# Substitutions in a minibinder against a DsrE family protein

The starting design is a 64-residue minibinder modelled against a DsrE family protein. Its first strand pairs with a strand near the target's C-terminus, while its other strands lie across neighboring target helices. All structures and binding outcomes described here are predictions, with no experimental measurement behind them.

Target sequence: MSHPSPKTLVVIQTDPTKSHRAVEALRIALGLGSHNEGQDISIVLCGRAPHLLADDTDAIVDGDILEKHLPVFLEWGTPFFIATDADLPHHFLADIVTKPITPAEIGAALDAADRVLVFP

Starting binder sequence: NPNKMVIVVTEVEKRPKIVGDKFIVETFLKFTDPHGKPMRIKGFVVEKDGKVIEVGAKFEEIKQ

In silico complex, binder last:
Amino acid sequence: MSHPSPKTLVVIQTDPTKSHRAVEALRIALGLGSHNEGQDISIVLCGRAPHLLADDTDAIVDGDILEKHLPVFLEWGTPFFIATDADLPHHFLADIVTKPITPAEIGAALDAADRVLVFP
Amino acid sequence: NPNKMVIVVTEVEKRPKIVGDKFIVETFLKFTDPHGKPMRIKGFVVEKDGKVIEVGAKFEEIKQ
Repeated sequence: MSHPSPKTLVVIQTDPTKSHRAVEALRIALGLGSHNEGQDISIVLCGRAPHLLADDTDAIVDGDILEKHLPVFLEWGTPFFIATDADLPHHFLADIVTKPITPAEIGAALDAADRVLVFP
Repeated sequence: NPNKMVIVVTEVEKRPKIVGDKFIVETFLKFTDPHGKPMRIKGFVVEKDGKVIEVGAKFEEIKQ
């Protein structure tokens, strides 16, 4: 069950077609959430970061790494919060759980978190 | 909250290595904590036979 006020909030704004920083942000989120299957982390995808969840990873920097790591999030049932003004892929991967999040809700999540990591 | 940490990550270092039959990627993110102390997040992912078998991360003080 996801939390509305997570202890660690990971905000990814990085364009995954331009920088490995987006995939590495997911790797760090995996590590930080490993003790309880991600129940203490929340992930927000902004800008072009939702392309991390595209069904076609050919253009993604370190897409081969991404393909190995996303199944762990699927096993955890981790929801990915997608900013309502974000740039989305044509199709998301099957079985990925996504939820919309507004700028106001992102602001509230930033305020509530104990730790915030922002990947521009 | 005076213990709240907000980290803006613009640089990420990763160090891949092979140890026996395992492929390990360590990821390092450096920051300064609210008290001015240099810190890092050290993350790792261990793969064996093409599958992720272990993940972790921790906050560490950087020794001067």

Binder residues M5, I7 and V9 form backbone hydrogen bonds with target D114, V116 and V118. Binder T27, L29 and I41 gather around target I28, and binder V55 and A57 rest against the same helix near target G31. Salt bridges link binder K14 to target E24 and D62, and binder E47 to target K68. Each trial makes a substitution in the parent, meaning the best design so far, and is judged against it.

## Trial 1: K14Y

K14Y is predicted to bind more tightly and becomes the parent. On the binder's second strand, lysine contacts target H20 and pairs with target E24 and D62. Tyrosine gives up the salt bridges, hydrogen-bonds to E24 and lies against target R27. Removing a positive charge from the vicinity of that arginine may outweigh the lost ion pairs.

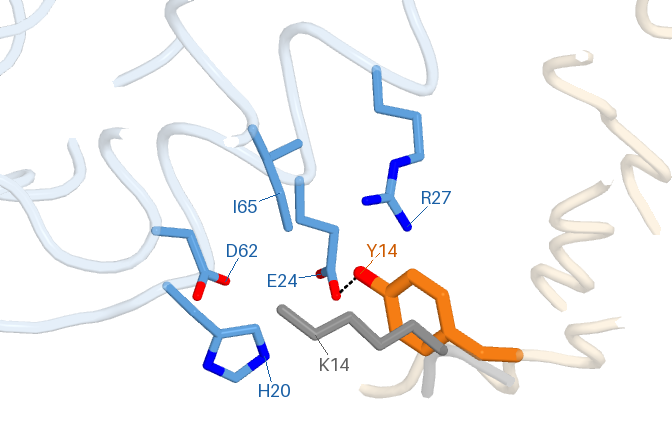
K14Y is shown with target H20, E24, R27, D62 and I65, with the old side chain in gray, the new one in orange and target residues in blue. Only one of the repeated predictions is pictured each time, with dashes for its possible hydrogen bonds; the description keeps to bonds found in a majority of the models.

## Trial 2: A57V

With A57V, predicted affinity falls, so alanine stays. This fifth-strand alanine sits against target G31 and L32 and shares a backbone hydrogen bond with G31. Valine still touches both residues but loses the bond. Glycine leaves room for a very close approach to the helix, and the branched side chain probably holds the binder's backbone too far away.

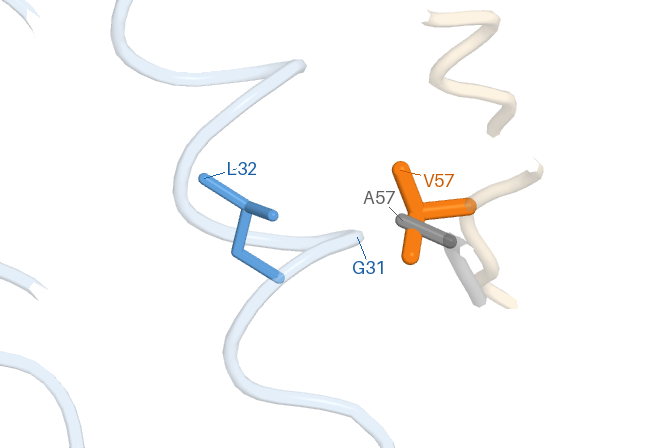
A57V is shown beside target G31 and L32.

## Trial 3: V55A

V55A is computed to be favorable and is carried forward with K14Y. Valine, also on the fifth strand, contacts target L30, S34 and W76 in the parent. Alanine sheds these contacts and makes a backbone hydrogen bond to S34. As at binder position 57, a small side chain seems to let the strand settle against the helix.

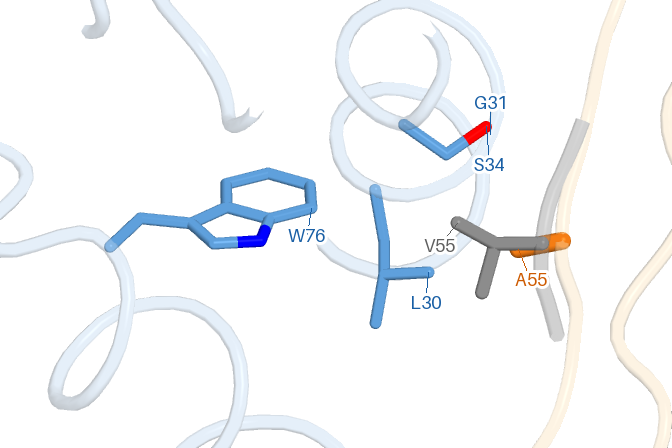
V55A is shown among target L30, G31, S34 and W76.

## Trial 4: V6I

V6I leaves predicted binding about the same and is not adopted. Both side chains rest on target V116 from the binder's first strand. Isoleucine preserves the branched, strand-favoring character of valine, and its extra carbon finds no new partner.

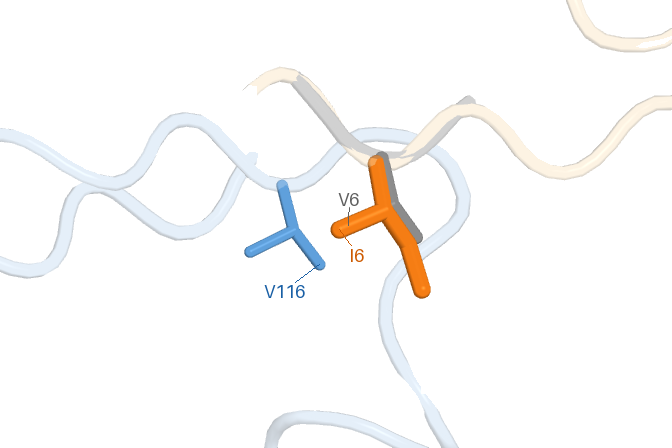
V6I is shown next to target V116.

## Trial 5: V6K

V6K also ranks about level with the parent, which is retained. Lysine maintains the contact with target V116, plausibly through the hydrocarbon part of its side chain. Elsewhere, binder G56 gains a backbone hydrogen bond to target S34, with no evident benefit. Binder position 6 appears to tolerate quite different chemistry.

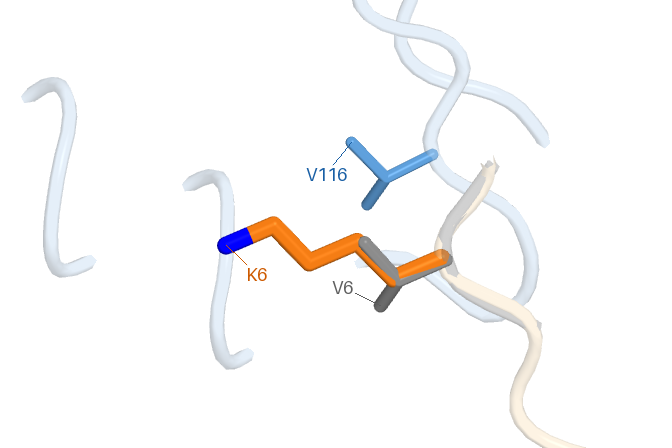
V6K is drawn with target V116.

## Trial 6: M5G

M5G is expected to hurt binding and is set aside. In the first strand, the methionine backbone bonds to target D114 and V116, whereas glycine holds only V116. Neighboring binder K4 also loses its hydrogen bond to the backbone of target L110. The flexibility of glycine likely loosens this end of the strand pairing.

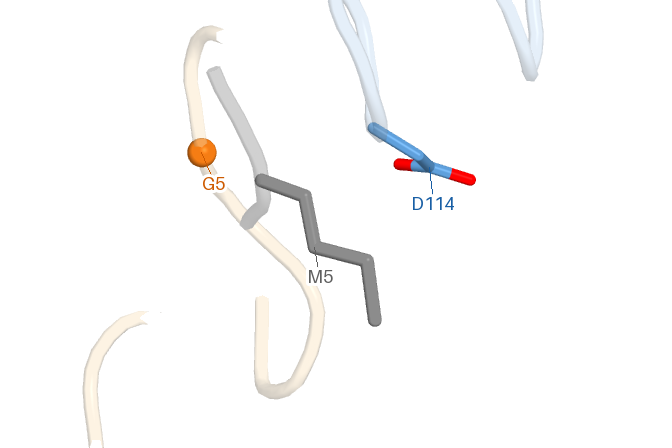
M5G is shown beside target D114.

## Trial 7: L29K

The L29K variant is predicted to bind more weakly, and leucine is kept. In the parent, this third-strand leucine only grazes target I28 and L117. Lysine makes no lasting contact with the target, and binder I7 loses its contact with L117, although binder V9 gains one. A charge may be poorly accommodated beside this nonpolar patch.

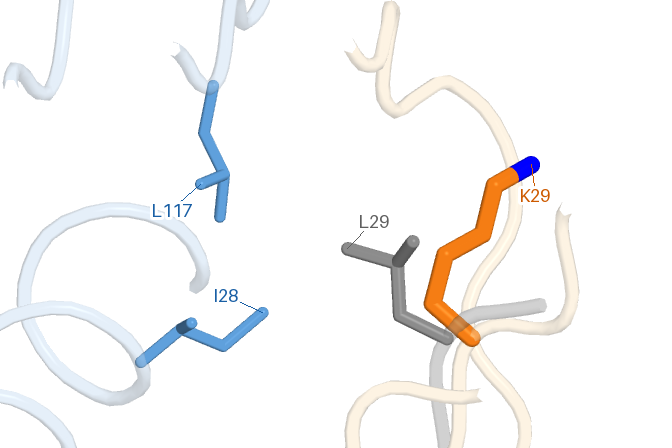
L29K is shown with target I28 and L117.

## Trial 8: M5E

M5E ranks lower than the parent and is dropped. Glutamate preserves the backbone bonds to target D114 and V116 and even adds a salt bridge to target R115, so the contacts do not readily explain the result. Both glutamate and glycine are less inclined than methionine to form a strand, which could be a shared cause.

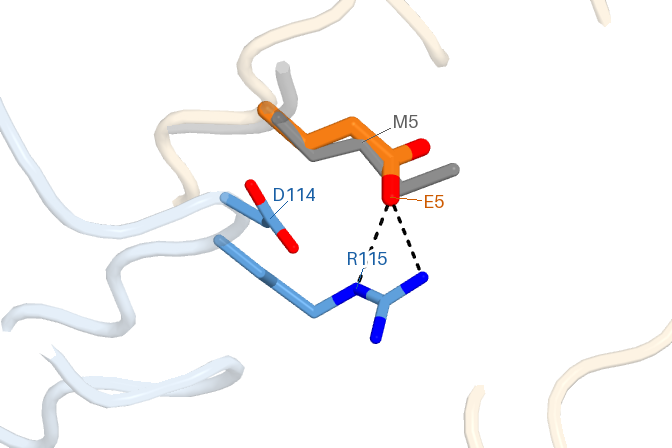
M5E is drawn alongside target D114 and R115.

## Trial 9: E47D

Predicted affinity falls sharply with E47D, and the parent stands. Glutamate on the fourth strand forms a salt bridge with target K68, while aspartate has no stable target partner. The binder also shifts on the target, bringing its L29 and F44 against target I28 and taking its I41 off target L117. Aspartate has the same charge but is one carbon shorter, which suggests that reach matters here.

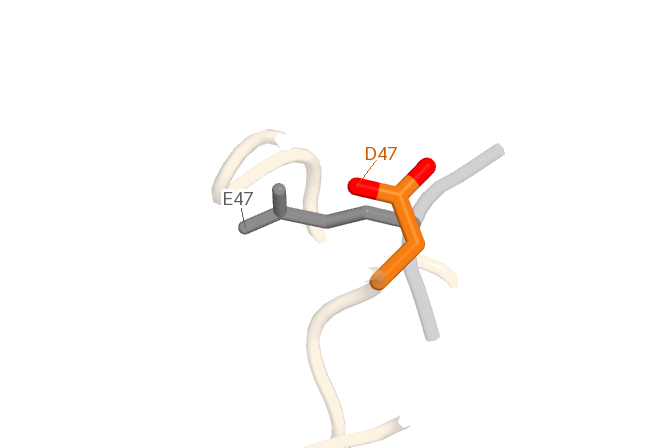
E47D is shown with the old binder laid onto the new pose and no target residue near enough to draw.

## Trial 10: Y14S

Y14S is computed to be roughly neutral, so tyrosine remains. In the current parent, tyrosine lies against target H20 and E24 and hydrogen-bonds to E24. Serine loses the packing but hydrogen-bonds to both E24 and target R27. The aromatic ring is apparently dispensable in this polar patch.

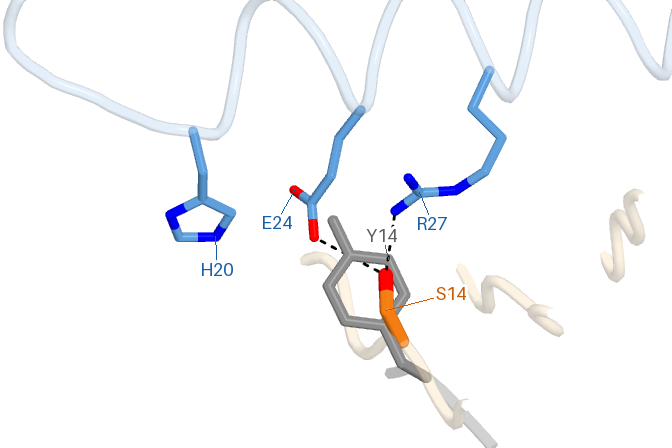
Y14S is shown with target H20, E24 and R27.

## Trial 11: L29P

L29P is computed to be strongly unfavorable and is not kept. Proline rests on target I28, which leucine only brushes, while binder V9 and V12 lose packing against target V118 and I28, respectively. These changes seem small for so large an effect. Proline lacks a backbone amide hydrogen and restricts backbone geometry, so it probably distorts the binder's third strand.

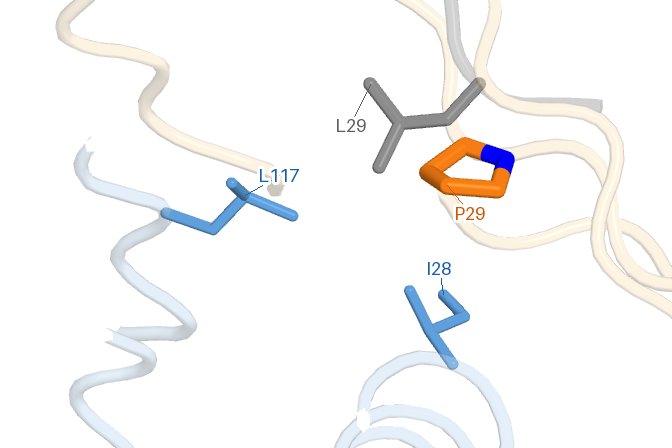
L29P is drawn near target I28 and L117.

## Trial 12: Y14V

Predicted affinity hardly moves with Y14V, and the parent is unchanged. Valine cannot make tyrosine's hydrogen bond to target E24, and it only skims that residue and target R27. Since even this bond can go, the gain in trial 1 may owe more to removing lysine than to any contact made by tyrosine.

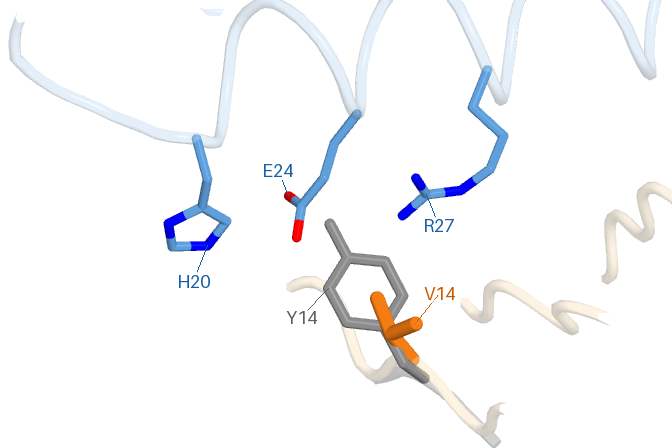
Y14V is shown beside target H20, E24 and R27.

## Trial 13: P38K

P38K is expected neither to help nor to hurt and is not carried forward. Neither proline nor lysine at this fourth-strand position engages the target consistently. Binder Y14 picks up a contact with target R27, but the substituted site itself appears to lie outside the interface.

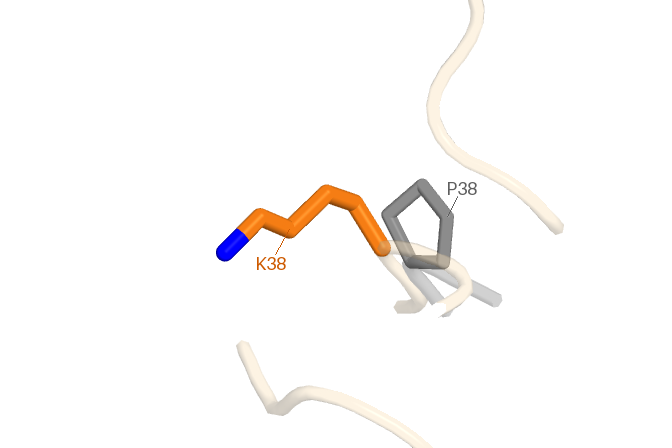
P38K is shown with no target residue close enough to be drawn.

## Trial 14: E47R

E47R is predicted to weaken binding, so glutamate stays. Arginine still touches target K68, but the salt bridge is gone and like charges now sit together. Taken with E47D, this suggests that the position needs both a negative charge and enough length to deliver it.

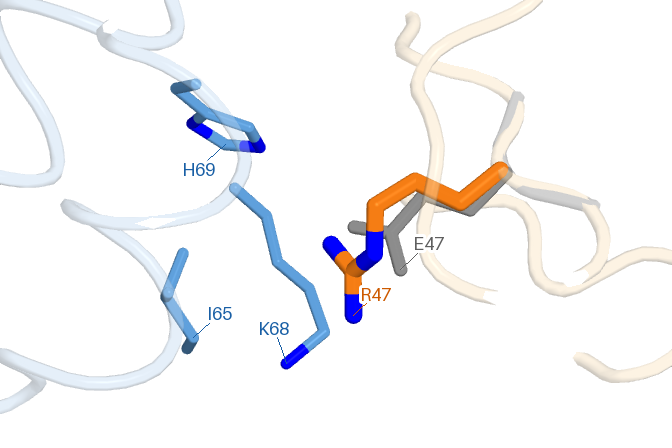
E47R is shown among target I65, K68 and H69.

## Trial 15: Y14D

Y14D ranks about the same as the parent and does not replace it. Aspartate loses tyrosine's contact with target H20 and its hydrogen bond to target E24. It forms a salt bridge with target R27 but also sits close to the negatively charged E24, so attraction and repulsion may roughly cancel.

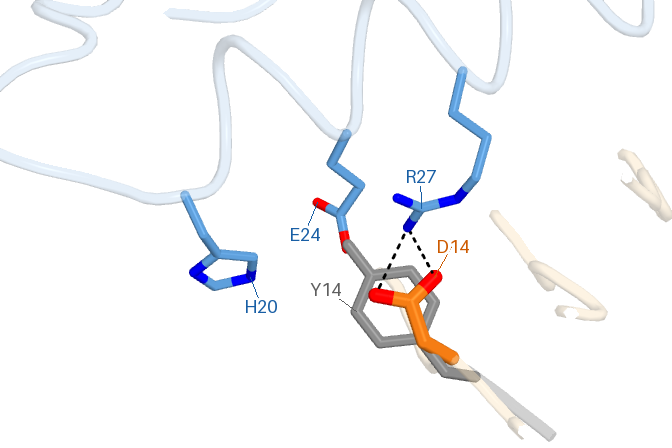
Y14D is drawn with target H20, E24 and R27.

## Trial 16: T27F

With T27F, predicted affinity rises, and the substitution is kept. Threonine on the binder's third strand makes only glancing contact with target R27 and I28, whereas phenylalanine lies against both. Binder Y14 also gains a hydrogen bond and packing with R27, while binder V25 and V45 lose contact with it. The ring likely fills space that threonine leaves open over the isoleucine and the arginine's nonpolar stem.

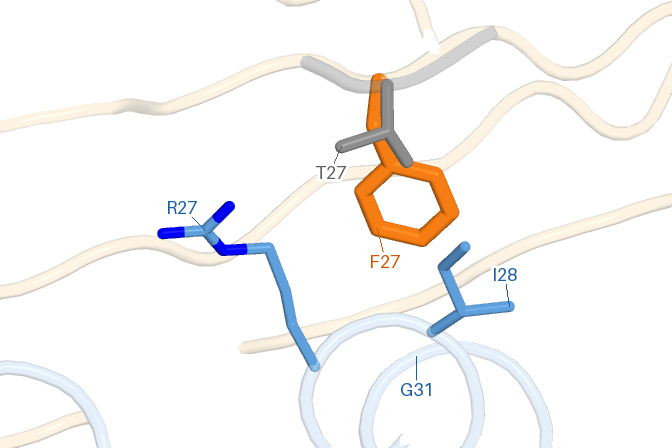
T27F is shown next to target R27, I28 and G31.

## The final design

The best design combines K14Y, V55A and T27F. It ranks far higher than the start in predicted binding, and its interface is modelled with confidence.

Final binder sequence: NPNKMVIVVTEVEYRPKIVGDKFIVEFFLKFTDPHGKPMRIKGFVVEKDGKVIEAGAKFEEIKQ

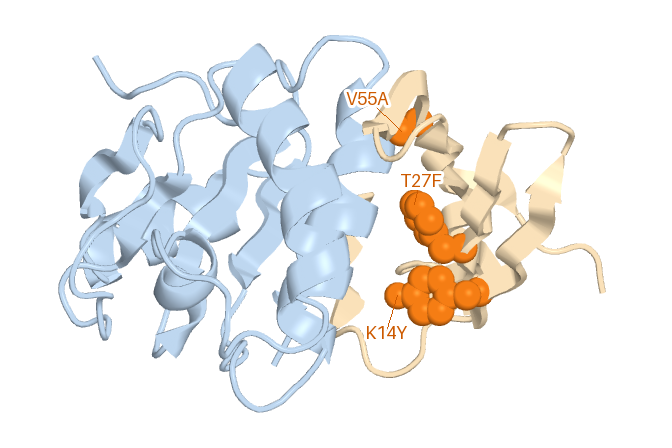
The whole final complex is shown with the target in pale blue, the binder in pale orange and the side chains that differ from the start as orange spheres.

## What this target wants from a binder

The predictions favor a binder whose residues 5, 7 and 9 pair through their backbones with target D114, V116 and V118. Methionine is preferred to glycine or glutamate at binder position 5, while position 6 accepts valine, isoleucine or lysine.

Along the target helix bearing R27 through S34, the favored side-chain size appears to follow the available room. Binder position 27 does better with an aromatic ring over target R27 and I28, whereas binder positions 55 and 57 do better with alanine than valine near target S34 and G31. Binder position 29 prefers nonpolar leucine, and position 47 prefers glutamate, which reaches target K68. Binder position 14 takes tyrosine, serine, valine or aspartate about equally, and position 38 takes proline or lysine.

The predictions argue against lysine at binder positions 14 and 29 and arginine at 47, and most strongly against proline at 29 and aspartate at 47.